# Pairing Strands with an IrrE-like Domain

The target, an IrrE N-terminal-like domain-containing protein from the Parcubacteria group: MEEINEKARIGASRNLARDLIKKCKIKEIPISLRVIITYLQSTHNLGVYSSVNFSDKLSGILVTIEDETGTKRRDEIHYNENHNWHRKRFSIAHEIGHLLFNTSCGESRFDLYNSKSPNETEANQFASELLMPLSFLKTDFKKGKINIKDLAWKYIVSEEAMGWKIASTNLLGKI

The starting 63-residue minibinder: MKKIYMSFDFPDKYISFEAELTDKNVKITLELDGKSLEVEAPKEKLYDPKFYVDLVEKLLEKL

Folding the sequences together gives this model.
Amino acid sequence: MEEINEKARIGASRNLARDLIKKCKIKEIPISLRVIITYLQSTHNLGVYSSVNFSDKLSGILVTIEDETGTKRRDEIHYNENHNWHRKRFSIAHEIGHLLFNTSCGESRFDLYNSKSPNETEANQFASELLMPLSFLKTDFKKGKINIKDLAWKYIVSEEAMGWKIASTNLLGKI
Amino acid sequence: MKKIYMSFDFPDKYISFEAELTDKNVKITLELDGKSLEVEAPKEKLYDPKFYVDLVEKLLEKL
Repeated sequence: MEEINEKARIGASRNLARDLIKKCKIKEIPISLRVIITYLQSTHNLGVYSSVNFSDKLSGILVTIEDETGTKRRDEIHYNENHNWHRKRFSIAHEIGHLLFNTSCGESRFDLYNSKSPNETEANQFASELLMPLSFLKTDFKKGKINIKDLAWKYIVSEEAMGWKIASTNLLGKI
Repeated sequence: MKKIYMSFDFPDKYISFEAELTDKNVKITLELDGKSLEVEAPKEKLYDPKFYVDLVEKLLEKL
């Protein structure tokens, strides 16, 4: 029961990222977060900011401000400026995942944050798929481009993130 | 009156809370691992990210 529900939630998170890539008409690697943020700002009151005042362990903050009726909303993503570029990109993508889950799932934002659900797993899967889309990776594998360091460089992600993506999707077993 | 939701992404923890504004103060309710904390602070603290980071780190030390 729990394993089946987790697999379904992971699949839904990945599909949400793929849908966003399609809606943004992104055809090239590396994925441009600027293009994605610009698209989201057309339908969301969204700000994205860096901060130098975070401890090293804090990757980012999602802030949501609503009026009493819930009809006026602003979301703000704050990410740690002191992290390297790969961590910053993942942090932004992760918070975008949270933003979309809060608006797409139909549940109150407070209930999601206080439910102790595995929202972090879903947000990480969303961020991974957004930055390392499976369809683009399959194309690279078909062309024989399977070196993790080279792929991490091409996708502008950490080697650890790329390694996890390849392992979790069984791409090597499909060659 | 505004409701403000915040979430904080640490490597191995997800922490969220709700803040409610009054005329002069912000009332913050935190819950982590079955423990709760209610804090009241001057309204100026609402827009200070360092205040919230320090508060969360203090809560984590009390686990």

The target site includes a strand running from Ser59 to Glu66, the loop before it, helical residues such as Arg87, His98 and Glu120, and a loop bearing Arg109 and Phe110. Nobody has measured binding here; every structure and outcome is computed.

Each variant mutates the incumbent, the best binder so far. Mutated residues always belong to the binder, and the residues they contact belong to the target.

## 1. p.Lys50Gln

Problem: Lys50 lies in the binder's helix, with no known partner because the starting design cannot be docked reliably. Does p.Lys50Gln increase predicted binding, decrease it or leave it unchanged?

Solution: It decreases it, and we keep the starting design. The variant's placement is also uncertain, so contacts cannot explain the loss.

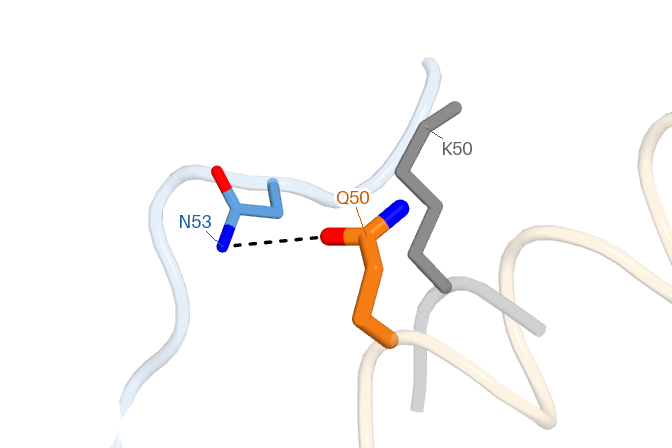
p.Lys50Gln and target Asn53, with the old side chain gray, the new one orange and target residues blue. Dashes in these pictures mark polar contacts in a single prediction; only those that persist from model to model count as bonds in the text.

## 2. p.Glu31Gly

Problem: Glu31, on the third strand, likewise has no established partner. Is predicted binding diminished by p.Glu31Gly?

Solution: Yes, and the incumbent stays. Glycine often destabilizes strands, but without a trustworthy complex that is only a guess.

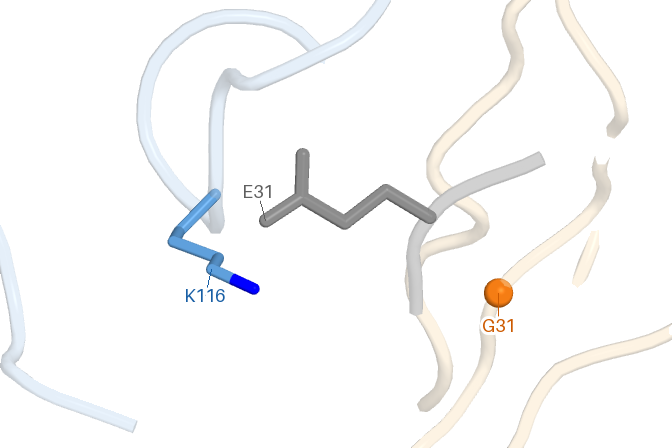
p.Glu31Gly and target Lys116.

## 3. p.Pro11Asp, p.Tyr14Asn and p.Pro49Leu

Problem: These mutations fall in a loop, the second strand and the helix, all without assignable contacts. Should they go into affinity maturation?

Solution: Yes; they seem to boost predicted binding greatly, giving a new incumbent with a definite pose. Asp11 packs against Lys57, bonds to it backbone to backbone, and forms a salt bridge with Arg87, though it sits near the like-charged Asp56. Asn14 hydrogen-bonds to Glu120, and Leu49 rests against His78. Replacing prolines restores backbone NH groups, which may help, but we cannot credit any single mutation.

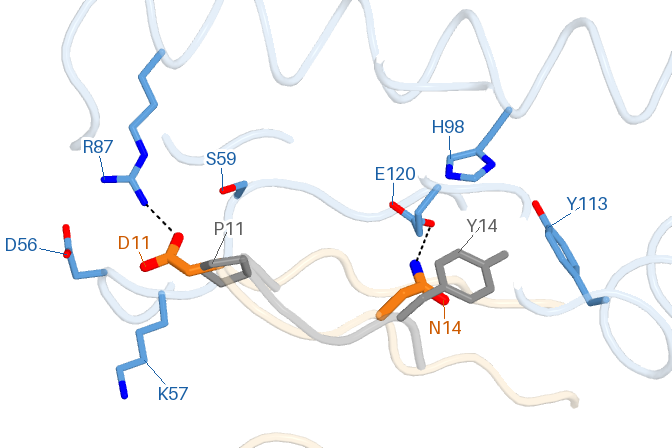
p.Tyr14Asn and p.Pro11Asp with target Asp56, Lys57, Arg87 and Glu120.

## 4. p.Lys50Gln

Problem: In the docked incumbent, Lys50 makes no lasting target contact. What is your call on p.Lys50Gln now: keep, cut or indifferent?

Solution: Keep; predicted binding improves. Gln50 only grazes Asn53, while binder Tyr5 gains packing against Glu66. This mutation lost in variant 1, so its value apparently depends on the rest of the binder.

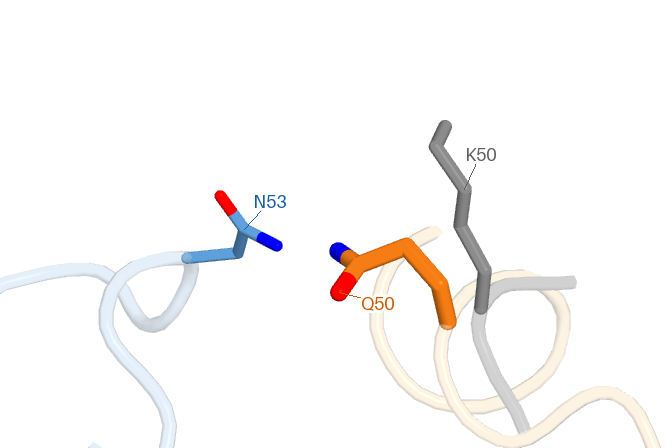
p.Lys50Gln and target Asn53.

## 5. p.Lys2His, p.Tyr5Asp and p.Phe8Pro

Problem: On the first strand, Lys2 leans on Glu68, Tyr5 pairs with Thr64's backbone and covers Thr64 and Glu66, and Phe8 packs against Leu58 and Ile61. If built, would this variant outbind the incumbent?

Solution: Probably not; it is predicted to fall far short, and we drop it. The pose becomes unreliable again. Proline could break the strand pairing, and aspartate could repel Glu66, but their effects are not separated.

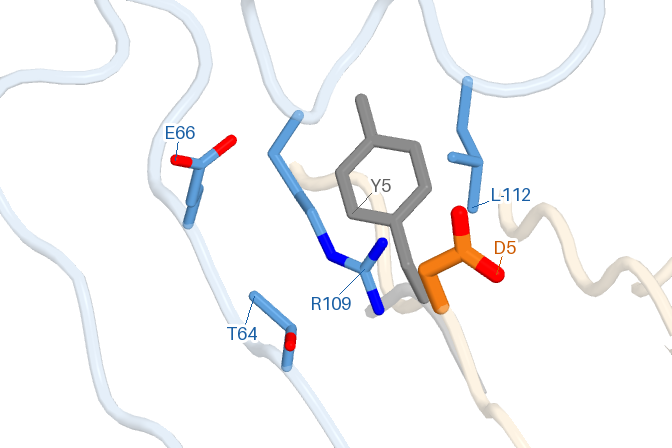
p.Tyr5Asp with target Thr64, Glu66 and Arg109.

## 6. p.Ser7Glu

Problem: Ser7 pairs its backbone with Leu62. How would you classify the predicted effect of p.Ser7Glu on binding?

Solution: Decreased, so Ser7 stays. Glu7 retains the pairing, hydrogen-bonds to His98 and forms a salt bridge with Arg109, but approaches the acidic Glu95. Binder Tyr5 loses its packing on Glu66, and binder Asp9 its bond to His94. In this background, the costs apparently outweigh the new bonds.

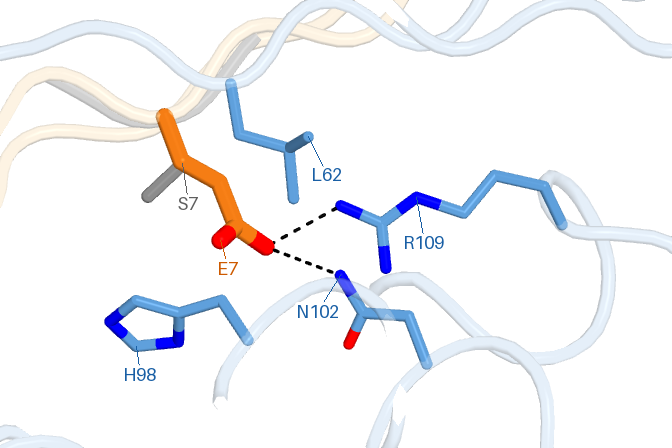
p.Ser7Glu with target Leu62, His98 and Arg109.

## 7. p.Lys2Glu, p.Phe10His and p.Leu49Tyr

Problem: Lys2 touches Glu68, Phe10 lies against Lys57 and Leu58, and Leu49 against Ile61 and His78. Does this trio diminish predicted binding?

Solution: Yes, severely, and we discard it. Glu2 leaves Glu68 and merely brushes Ile65 and Glu66. His10 keeps both partners, while Tyr49 trades Ile61 for Val63 and hydrogen-bonds to Glu76. Reversed charge beside an acidic patch and less hydrophobic packing are plausible causes, despite contacts gained by binder Gln50 and Glu57.

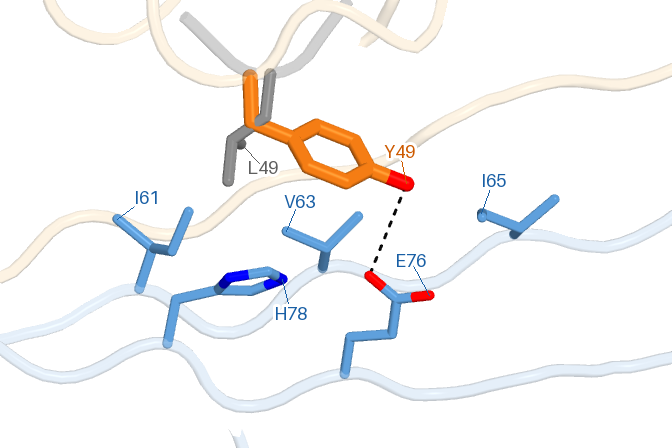
p.Leu49Tyr with target Ile61, Val63, Glu76 and His78.

## 8. p.Asp9Trp and p.Phe10Tyr

Problem: Asp9 pairs with the backbone of Ser59 and Gly60 and bonds to His94, near the acidic Glu95 and Glu120. Phe10 covers Lys57 and Leu58. Do these mutations belong in the maturation round?

Solution: Optional; predicted binding seems unaffected, and the incumbent stands. Trp9 preserves the pairing and packs against Ser59, Phe90, Ser91 and His94. Tyr10 adds a bond to Ser55. Losing the binder's Tyr5 packing on Glu66 and Asp11 salt bridge to Arg87 may cancel these gains.

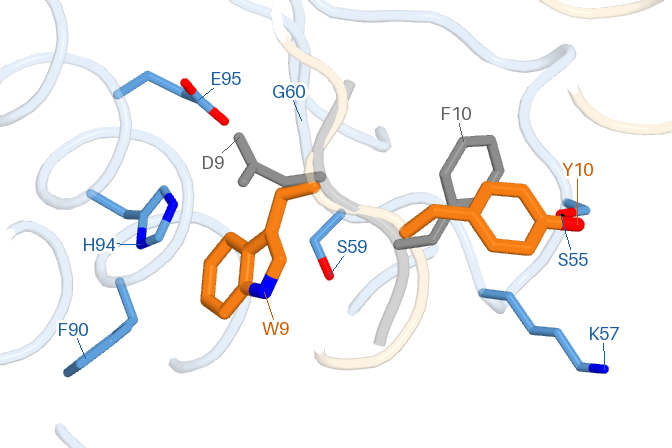
p.Asp9Trp and p.Phe10Tyr with target Ser55, Ser59, Phe90 and His94.

## 9. p.Met1Gly

Problem: The terminal Met1 just brushes Asp67 and Glu68. Keep, cut or indifferent on p.Met1Gly?

Solution: Keep; modelled binding improves. Gly1 only skims Glu68, so the contacts offer no clear explanation.

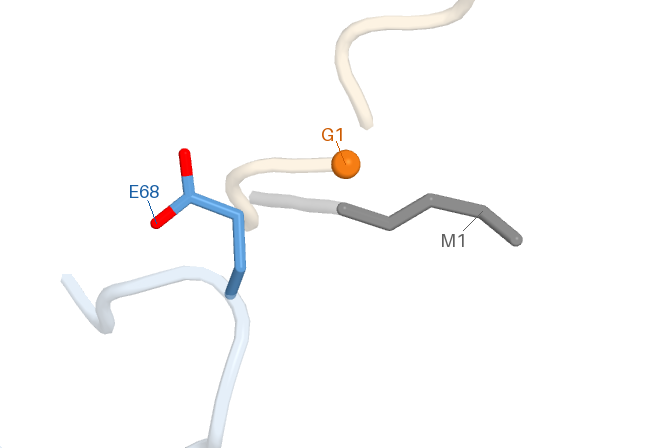
p.Met1Gly and target Glu68.

## 10. p.Ile4Phe

Problem: Ile4, on the first strand, packs against Ile65. Would p.Ile4Phe beat the incumbent?

Solution: Probably not; predicted binding falls sharply, so Ile4 remains. Phe4 still meets Ile65, but binder Lys2 and Tyr5 lose their packing on Glu68 and Glu66. The ring may be too bulky for this end of the strand to lie flush.

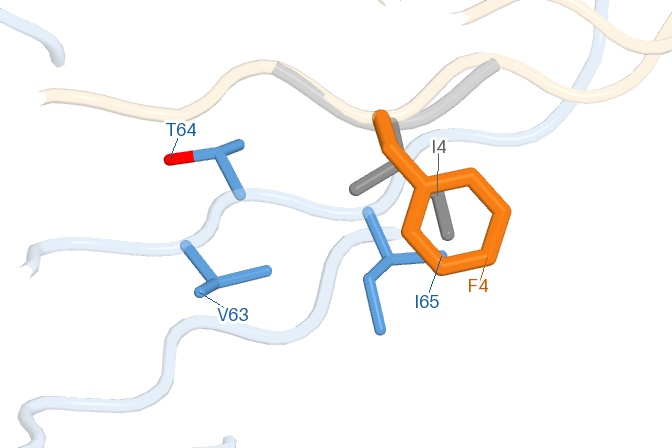
p.Ile4Phe with target Val63, Thr64 and Ile65.

## 11. p.Tyr5Lys

Problem: Tyr5 pairs with Thr64's backbone and lies across Thr64, Glu66 and Phe110. With p.Tyr5Lys, is predicted binding increased, decreased or unchanged?

Solution: Decreased, and we retain tyrosine. Lys5 keeps the pairing but packs only on Phe110, and binder Lys2 comes away from Glu68. A broad ring seems more useful here than a charge complementary to Glu66.

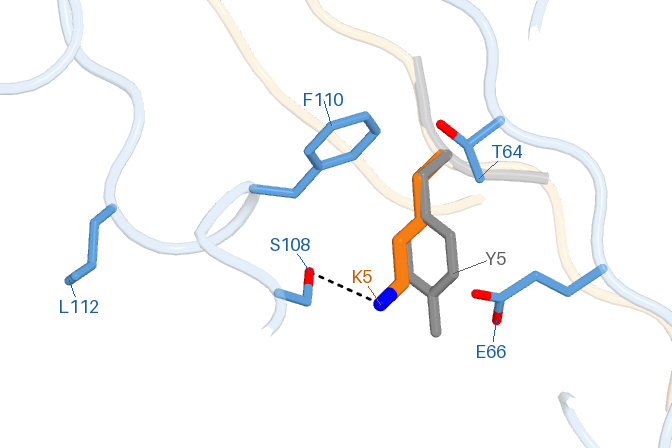
p.Tyr5Lys with target Thr64, Glu66 and Phe110.

## 12. p.Met6Leu, p.Ser7Glu and p.Ser36Ile

Problem: Met6 packs against Val63, Ser7 pairs with Leu62, and Ser36, on the fourth strand, has no regular partner. Is predicted binding diminished in this variant?

Solution: No; it is enhanced, and all three carry forward. Leu6 keeps Val63, and Ile36 makes no stable target contact. Glu7 keeps its pairing and packs on His98, near the like-charged Glu120. Since p.Ser7Glu alone lost earlier, its companions may supply the gain, or the changed background may suit it better.

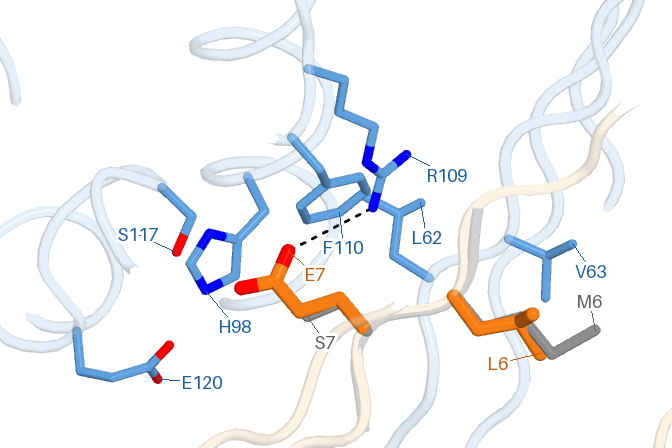
p.Ser7Glu and p.Met6Leu with target Leu62, Val63, His98 and Glu120.

## 13. p.Asn14His, p.Glu18Thr and p.Val53Phe

Problem: Asn14 bonds to Glu120, second-strand Glu18 has no consistent partner, and helical Val53 packs against Phe54. Should these mutations advance?

Solution: No; they seem to undermine predicted binding badly. His14 still bonds to Glu120, Thr18 reaches Phe110 and Tyr113, and Phe53 spreads over Phe54, Ser55 and Leu58. Yet binder Glu57 loses its bond to Ser55's backbone. Crowding by Phe53 is one possibility, untested on its own.

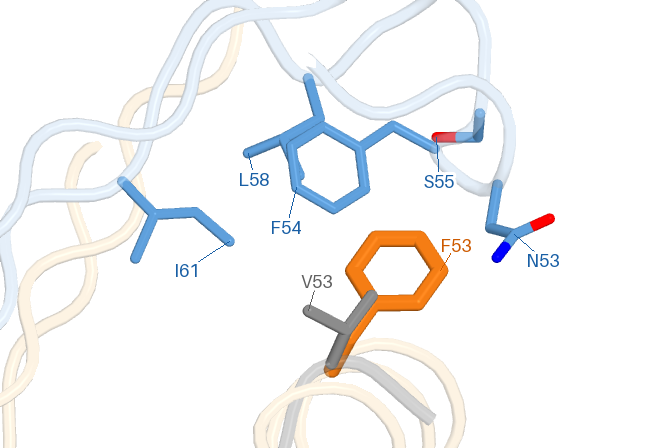
p.Val53Phe with target Phe54, Ser55 and Leu58.

## 14. p.Asp9His

Problem: Asp9 pairs with Ser59 and Gly60, its charge close to Glu95 and Glu120. Do we keep p.Asp9His, cut it or stay indifferent?

Solution: Indifferent; predicted binding is flat, and the incumbent holds. His9 retains the pairing and both bonds to and packs against Glu95 and His98. Relieving the apparent repulsion is seemingly not enough.

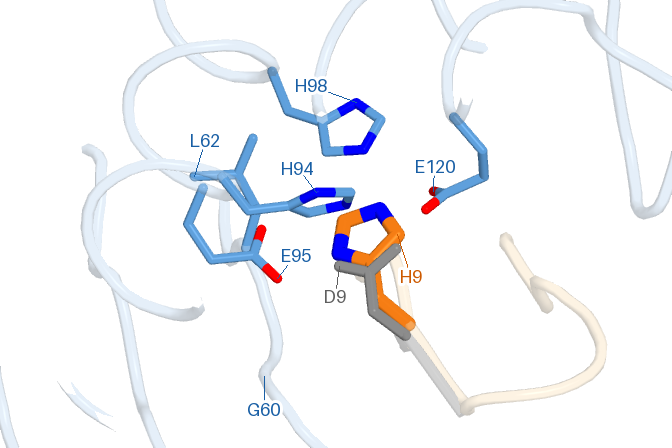
p.Asp9His with target Gly60, Glu95, His98 and Glu120.

## 15. p.Asp9His and p.Phe17Ala

Problem: Asp9 sits as before, and second-strand Phe17 makes no persistent target contact. Would this pair outperform the incumbent?

Solution: Most likely, yes, according to the prediction, and we adopt both. His9 bonds to Glu95 and packs against it and His98. Ala17 grazes Phe110, and binder Glu57 gains packing on Ser55. Comparison with variant 14 points to Ala17, at least alongside His9; perhaps removing bulk lets the binder settle differently.

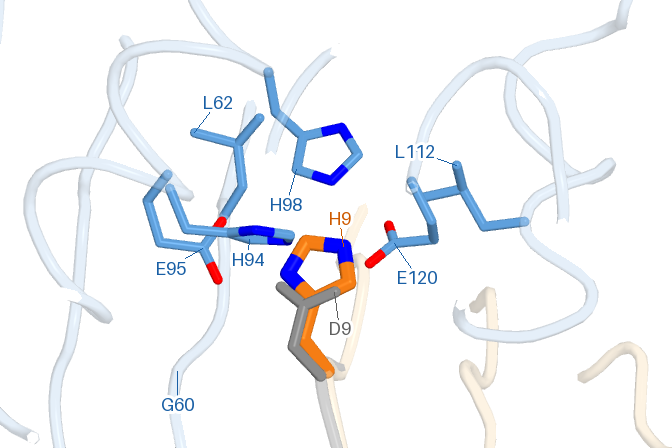
p.Asp9His with target Gly60, Glu95 and His98.

## 16. p.Glu7Asp, p.Phe10Glu and p.Glu57Tyr

Problem: Glu7 pairs with and packs on Leu62, Phe10 covers Lys57 and Leu58, and the binder's helical Glu57 bonds to Ser55's backbone and side chain. Classify the predicted effect of this trio on binding.

Solution: Greatly decreased, so none is kept. Asp7 loses the Leu62 packing, Glu10 loses Leu58, and Tyr57 loses the bond to Ser55's backbone. Binder His9 gains a bond to Glu120, but packing disappears between His9 and His98, Glu18 and Phe110, and Gln50 and Asn53. The interface probably loosens in several places at once.

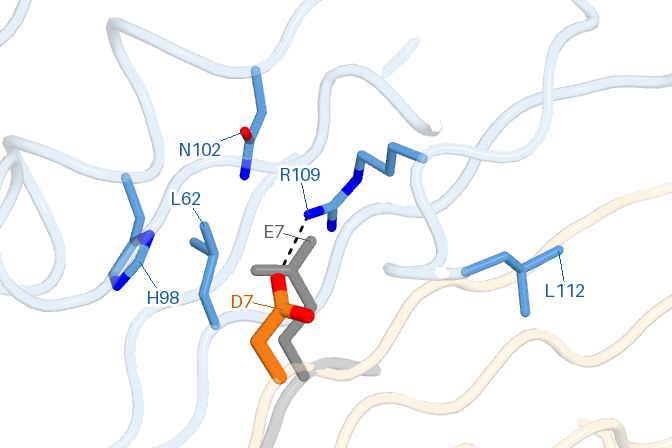
p.Glu7Asp with target Leu62, His98 and Arg109.

## 17. p.Glu40Phe

Problem: Glu40, on the fourth strand, has no sustained target contact. Does p.Glu40Phe diminish predicted binding?

Solution: No, it is essentially unchanged, and the incumbent stays. Phe40 finds no partner either, presumably because it lies too far from the target.

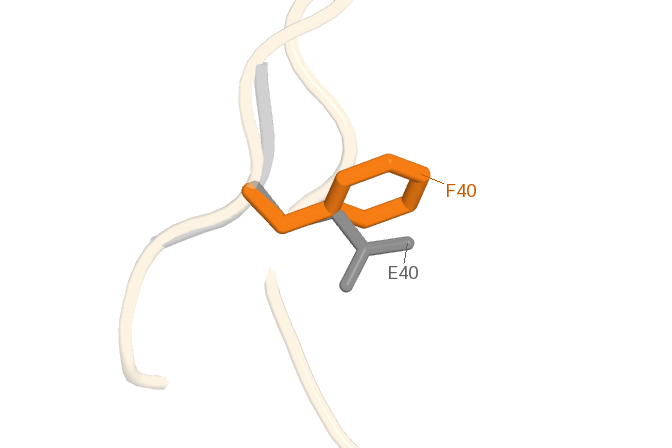
p.Glu40Phe, with no target residue near enough to draw.

## 18. p.Asp11Thr

Problem: Asp11 packs on Lys57, pairs with its backbone and forms a salt bridge with Arg87. Should p.Asp11Thr go into maturation?

Solution: Optional; predicted binding seems unaffected, so Asp11 remains. Thr11 keeps the Lys57 contacts but lacks the salt bridge, and binder Tyr5 and Glu18 lose packing on Arg109 and Phe110. The bridge therefore looks dispensable.

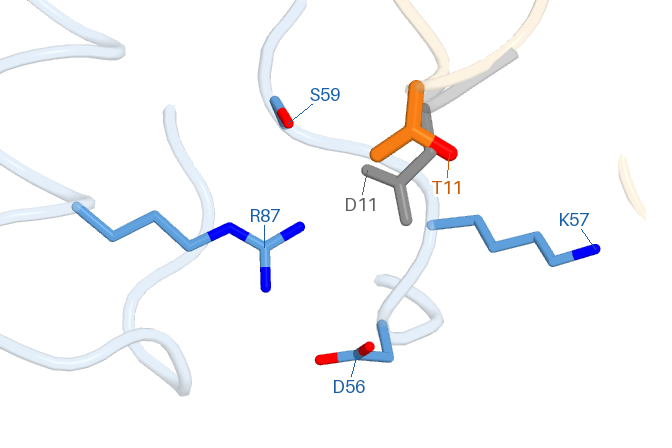
p.Asp11Thr with target Asp56, Lys57 and Arg87.

## What the predictions favor

Variant 15 is the best overall, with a confidently modelled interface and far better predicted binding than the starting design.

Its sequence: GKKIYLEFHFDDKNISAEAELTDKNVKITLELDGKILEVEAPKEKLYDLQFYVDLVEKLLEKL

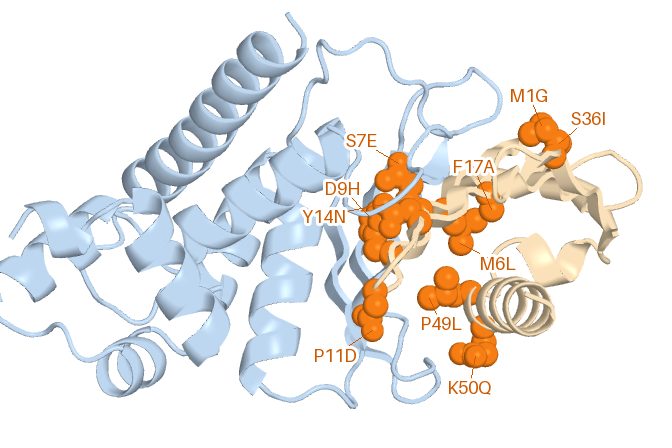
The final complex, with the target pale blue, the binder pale orange and side chains that differ from the start as orange spheres.

Above all, the predictions favor an unbroken binder strand that extends the target's sheet. Binder positions 3, 5, 7, 9 and 11 make backbone bonds along the target from Glu66 to Lys57. Between them, hydrophobic side chains meet the target: Ile4 on Ile65, Leu6 on Ile61 and Val63, Phe8 on Leu58 and Ile61, and Phe10 on Lys57 and Leu58. Position 5 favors tyrosine across Thr64 and Glu66. Positions 9 and 11 are more tolerant, and the value of glutamate at 7 is uncertain.

The binder's helix supports this strand with aliphatic Leu49 and Val53, against target Ile61, His78 and Phe54, and with polar Gln50 and Glu57, bonding to target Asn53 and Ser55. On the other flank, binder Asn14 bonds to Glu120, while Ser16, Glu18 and Glu31 rest against target Phe110. Small residues are favored at binder positions 1 and 17, though the reasons remain unclear.

The predictions argue against a bulky ring at position 4 and lysine at 5. Less directly, since these came in combinations, they warn against proline within the pairing strand, acids at 2 or 5, polar replacements for Phe10, and large aromatics at 49, 53 or 57. Extra contacts seem to be worth little when they cost the packing already in place.